Student: The target is a bacterial four helix bundle protein.

Target sequence: MAFKFESLKIWKESVKFASEVYDLTKKFPKSEQFGLTNQLNRAAVSISLNIAEGEGRGSDSDLSRFIRIAIGSLNEVVTILHVCLDQKYISQKEFDIFYKRCENISKMLHGFLNYLKL

Starting binder: SEEKRRLLEEIIERLREARDEVLRRYGLPPDFPLVESAYEFLKDVARRAVANNRSVSRPLLEQIAAPHVDSESDEHTRDLIDRAADIFEELL

All structures and effects on binding here are computed by a structure prediction model, not measured.

What does the binder mutation Q63H do?

Tutor: It is predicted to impair binding severely. In the starting design, our reference, Q63 on helix 3 hydrogen-bonds to the target's N114. With histidine there, the binder has no reliable placement. In this setting, the rigid ring may be a poor substitute for the flexible amide.

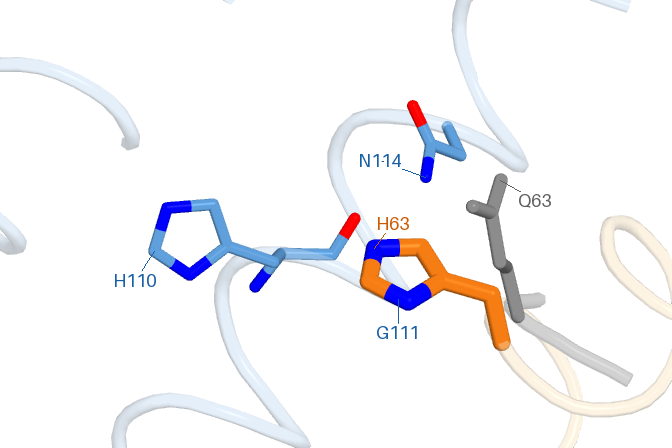
Q63H beside target H110, G111 and N114, with the old side chain gray, the new one orange and target residues blue. These views use one predicted model apiece and draw its polar contacts as dashes; only those that persist from model to model count as bonds in the text.

Student: What about V56Y with Q63M?

Tutor: The calculation strongly disfavors the pair. Methionine cannot make glutamine's hydrogen bond to target N114, while tyrosine enlarges a loop residue that only grazes target L118. No convincing complex emerges, and either mutation could be responsible.

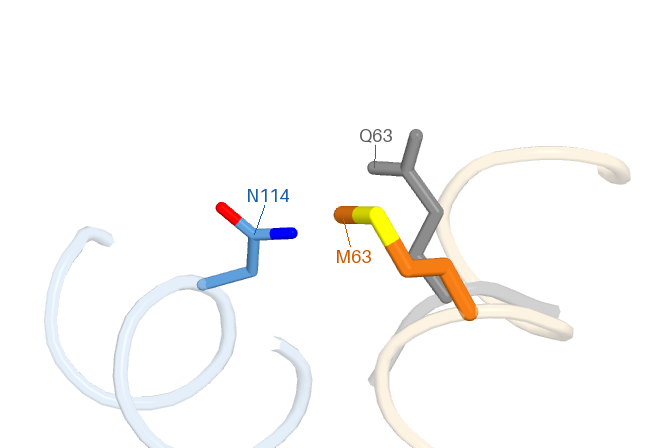
Q63M near target N114, with the variant superimposed on the reference pose.

Student: And I64S?

Tutor: This variant is predicted to diminish binding. I64, on helix 3, rests against target N114 and Y115. Serine is small and polar, so it probably leaves that surface poorly covered, and the binding mode becomes uncertain.

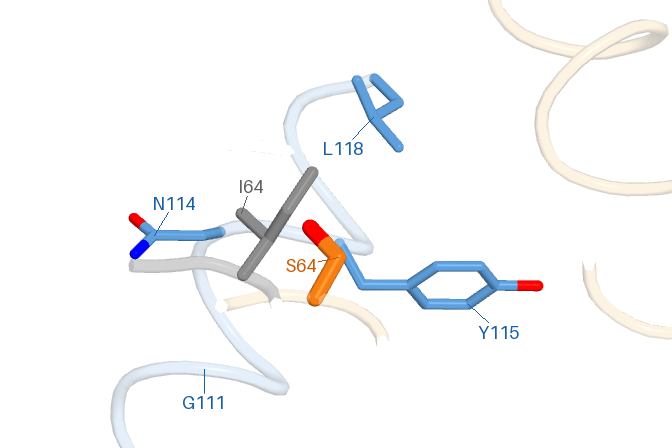
I64S with target G111, N114, Y115 and L118.

Student: How do R48S and E72Q fare together?

Tutor: They are heavily disfavored by the calculation. R48, on helix 2, forms a salt bridge with target D60, hydrogen-bonds to target Y115, and lies along target Y115, L116 and L118. Serine has neither the charge nor the reach, and no clear pose survives. Loop residue E72 has no steady target contact, making R48S the likelier cause.

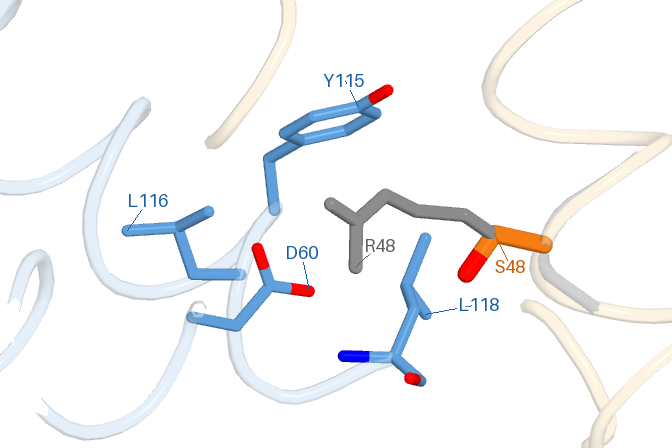
R48S overlaid on the reference pose, with target D60, Y115, L116 and L118.

Student: What happens with Q63E?

Tutor: Predicted binding is essentially unchanged, so the reference stays. Glutamate has nearly glutamine's shape and can still accept a hydrogen bond, which may be why the link to target N114 persists. Nearby, binder A66 loses its contact with target K107.

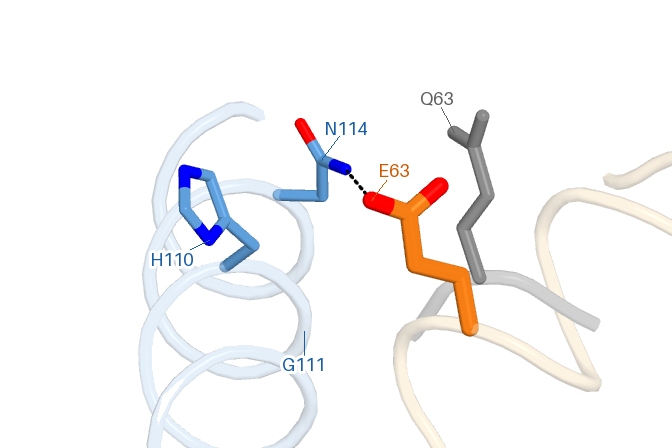
Q63E next to target H110, G111 and N114.

Student: Suppose we combine R48K, I64G, T77E and I81L.

Tutor: That is predicted to diminish binding sharply, and the binder finds no dependable position. Lysine keeps the charge but lacks arginine's broad hydrogen-bonding group, which serves target D60 and Y115. Glycine removes the side chain lying against target N114 and Y115 and may loosen helix 3. T77 and I81, on helix 4, have no steady target contacts. The individual effects cannot be separated.

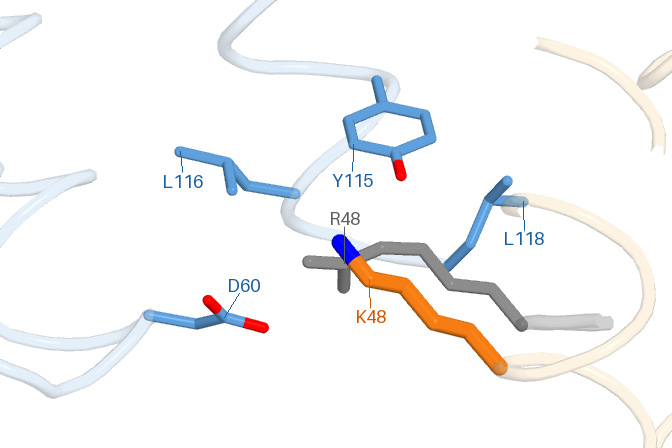
R48K placed on the reference pose, among target D60, Y115, L116 and L118.

Student: What of L60R plus I64V?

Tutor: The calculation disfavors it by a wide margin. L60, on helix 3, only brushes target N114 and L118, and arginine brings a long, charged chain to that edge. Valine trims the neighboring packing residue by one carbon. Either change might account for the loss of a defined pose.

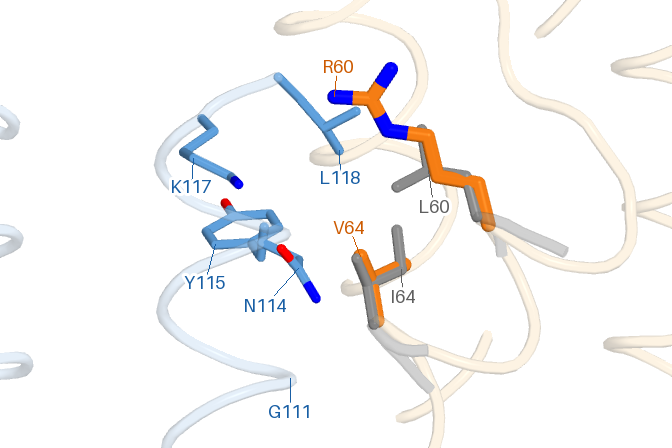
I64V and L60R with target G111, N114, Y115, K117 and L118.

Student: And R54W alone?

Tutor: It is predicted to impair binding greatly. From a loop, R54 hydrogen-bonds to the backbone of target K117 and touches L118, the target's last residue. A stiff, neutral indole may suit this chain end less well than a flexible, positive side chain, though there is no trustworthy pose to inspect.

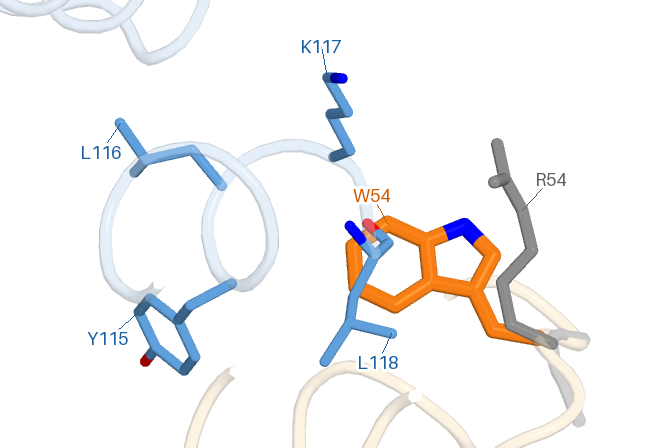
R54W superimposed on the reference pose, near target Y115, L116, K117 and L118.

Student: How about D44W, L60H, P67E and E72Q?

Tutor: This set is strongly disfavored by the calculation, with no settled complex. Loop residue P67 sits against target M108, and its backbone hydrogen-bonds to target K9. Glutamate would replace that nonpolar ring with a charge and free the backbone. But D44 and L60, which skim target Y115 and N114 respectively, also gain rings, so the cause stays open.

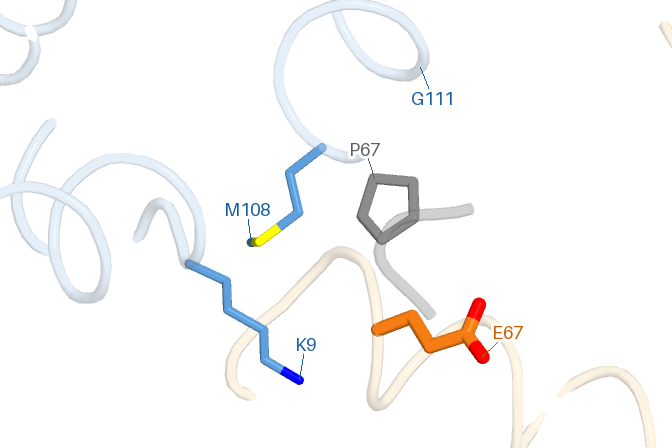
P67E with target K9, M108 and G111.

Student: What does L34E do?

Tutor: It is predicted to boost binding greatly, and this variant becomes the reference. Position 34, on helix 2, makes no steady target contact before or after. Elsewhere, binder D44 gains a hydrogen bond to target Y115, and P67 exchanges its earlier bond to target K9 for backbone-to-backbone bonds with target K9 and I10. Binder A66 loses its contact with target K107. The effect appears indirect, and the contacts do not reveal how it arises.

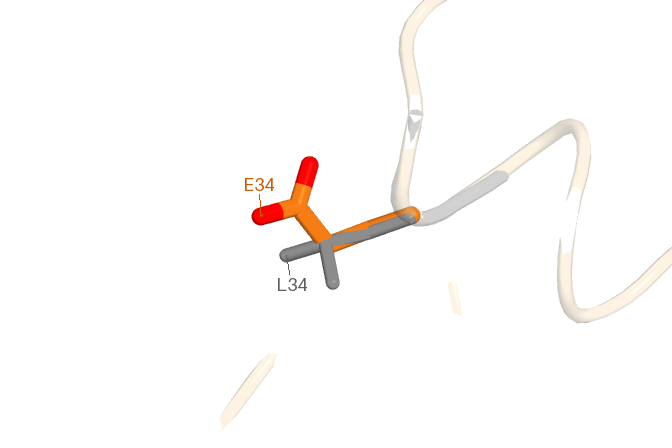
L34E with the old binder laid onto the new pose and no target residue close enough to draw.

Student: With E34 in place, what about R48K and I64G?

Tutor: Together they are predicted to impair binding severely, leaving the pose unresolved. Both original side chains press on target Y115, and R48 also pairs with target D60. This pair is enough to do harm without the helix 4 mutations, plausibly by dismantling the enclosure around that tyrosine.

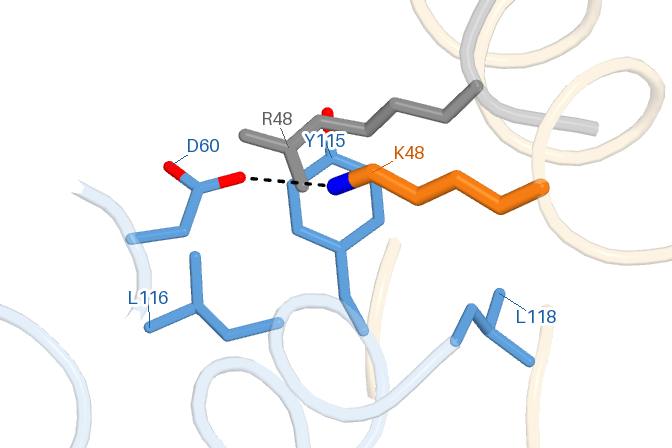
R48K beside target D60, Y115, L116 and L118.

Student: And I64M?

Tutor: The calculation disfavors it. Methionine keeps the contacts with target N114 and Y115 and also reaches target L118, while binder A66 regains target K107. However, binder F41 loses touch with target Y115, D44's hydrogen bond to that tyrosine gives way to simple packing, and P67 loses its backbone bond to target K9. The longer side chain may nudge its neighbors out of place.

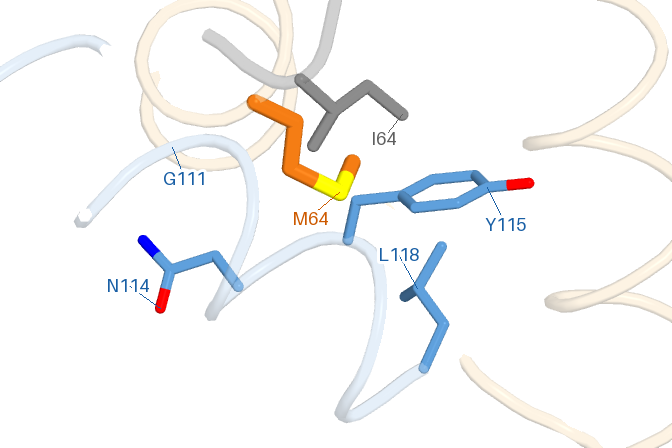
I64M among target G111, N114, Y115 and L118.

Student: What comes of V45F, L60V, I64Q and D70W?

Tutor: They are predicted to diminish binding steeply, and no credible arrangement is found. Tryptophan cannot keep the salt bridge between loop residue D70 and target K9. Beside target Y115, phenylalanine may crowd the space V45 fills, and glutamine makes position 64 polar. L60V shortens a peripheral side chain. None can be blamed individually.

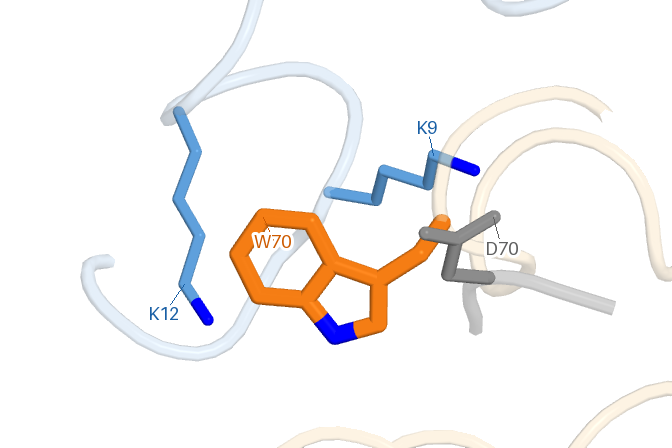
D70W near target K9 and K12.

Student: How does the variant with H68F and V69F do?

Tutor: It is predicted to improve binding and becomes the reference, keeping E34. Loop residue H68 lies against target F112 and Y115; phenylalanine holds both and adds target L8. A nonpolar ring plausibly suits this hydrophobic patch. F69, like the valine before it, only grazes target K9, and binder V45 gains contact with target L118. The contacts point toward H68F, but neither mutation is tested alone.

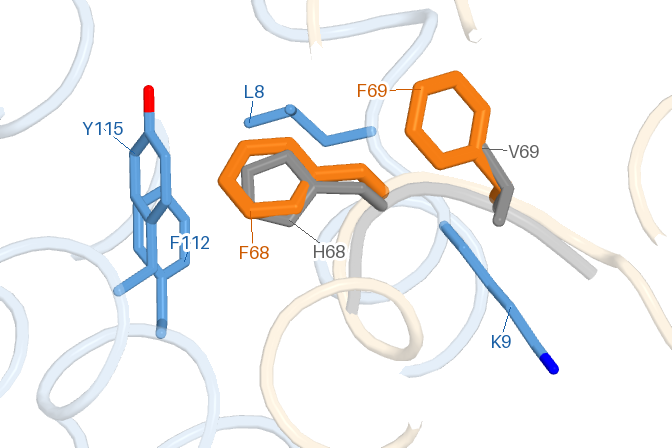
H68F and V69F with target L8, K9, F112 and Y115.

Student: What about R48Q, R54D, A66S and F68L?

Tutor: That combination is heavily disfavored by the calculation and yields no reliable pose. Glutamine forfeits the salt bridge to target D60, and aspartate cannot donate R54's hydrogen bond to the backbone of target K117. Leucine offers less surface to target L8, F112 and Y115, while A66 has only glancing contact with target K9 and M108. Several losses may add up.

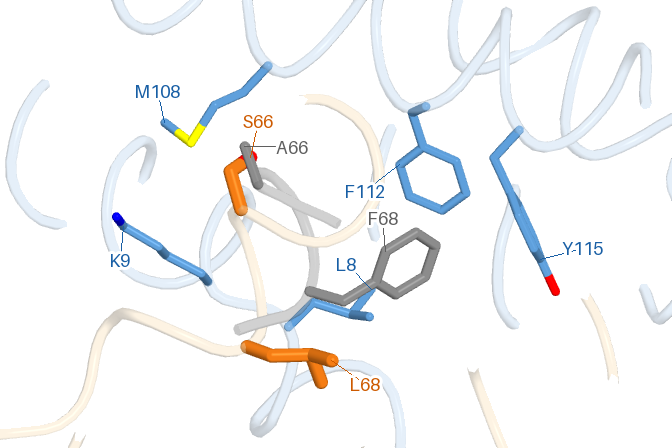
F68L and A66S overlaid on the reference pose, with target L8, K9, M108, F112 and Y115.

Student: And Q63H, I64M, A66N and S71V?

Tutor: This variant is favored by the calculation, so all four mutations join the reference. H63 keeps the hydrogen bond to target N114, adds one to the backbone of target G111, and nestles against both and target H110. M64 extends to target L118. N66, on helix 3, hydrogen-bonds to target K9 through both side chain and backbone. Position 71 still has no steady contact. Binder P67 gains contact with target G111, and F69's backbone bonds to target K9, while D70 loses its salt bridge and packing there.

Q63H and I64M are each disfavored alone in earlier backgrounds, so their effects seem to depend on their neighbors. N66 or the phenylalanines in the loop might accommodate them, but no variant isolates this.

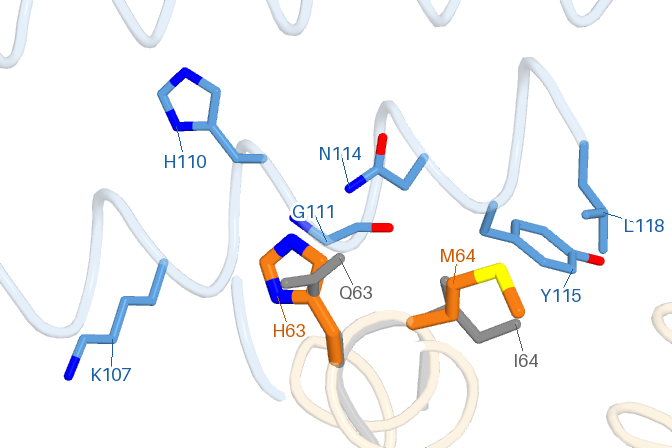
I64M and Q63H with target K107, H110, G111, N114, Y115 and L118.

Student: What happens with F41I, R54F, H63S and P67I?

Tutor: They are predicted to impair binding drastically, and the binder's placement becomes uncertain. Serine is probably too short for H63's bonds to target G111 and N114. Losing proline may reshape the loop that meets target K9, I10, M108, G111 and F112. F41's contact with target Y115 and R54's with target L118 are also at risk, so no single cause stands out.

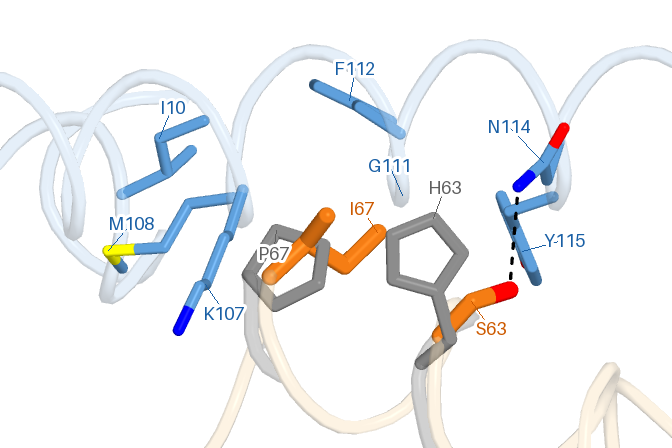
P67I and H63S with target I10, K107, M108, G111, F112, N114 and Y115.

Student: Which design is best overall?

Tutor: The one carrying L34E, Q63H, I64M, A66N, H68F, V69F and S71V, which the calculation strongly favors over the start.

Its sequence: SEEKRRLLEEIIERLREARDEVLRRYGLPPDFPEVESAYEFLKDVARRAVANNRSVSRPLLEHMANPFFDVESDEHTRDLIDRAADIFEELL

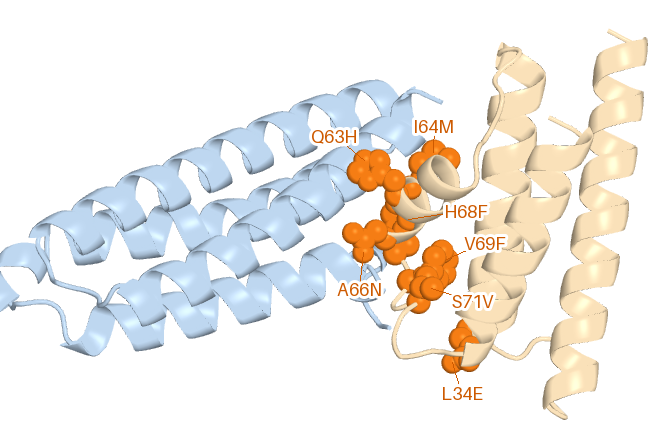
The whole final complex, with the target pale blue, the binder pale orange and side chains that differ from the start as orange spheres.

Student: So what does this target want from a binder?

Tutor: The predictions favor surrounding target Y115 with hydrophobic side chains at binder positions 41, 45, 64 and 68, plus a hydrogen bond from D44. They favor arginine at 48 to pair with target D60, and N52 and R54 to hold the target's chain end. Position 63 does best with a hydrogen-bonding partner for target N114: glutamine or glutamate in the starting background, histidine in the final one. Likewise, 64 takes isoleucine, or methionine in suitable company.

Around target L8, K9 and I10, the favored arrangement has a polar N66, backbone bonds from P67 and F69, and an aromatic F68. Glutamate at 34 is strongly favored despite making no steady contact.

The predictions argue against small or polar residues at 64 and against replacing R48, R54 or P67, although R48 and P67 change only alongside other mutations.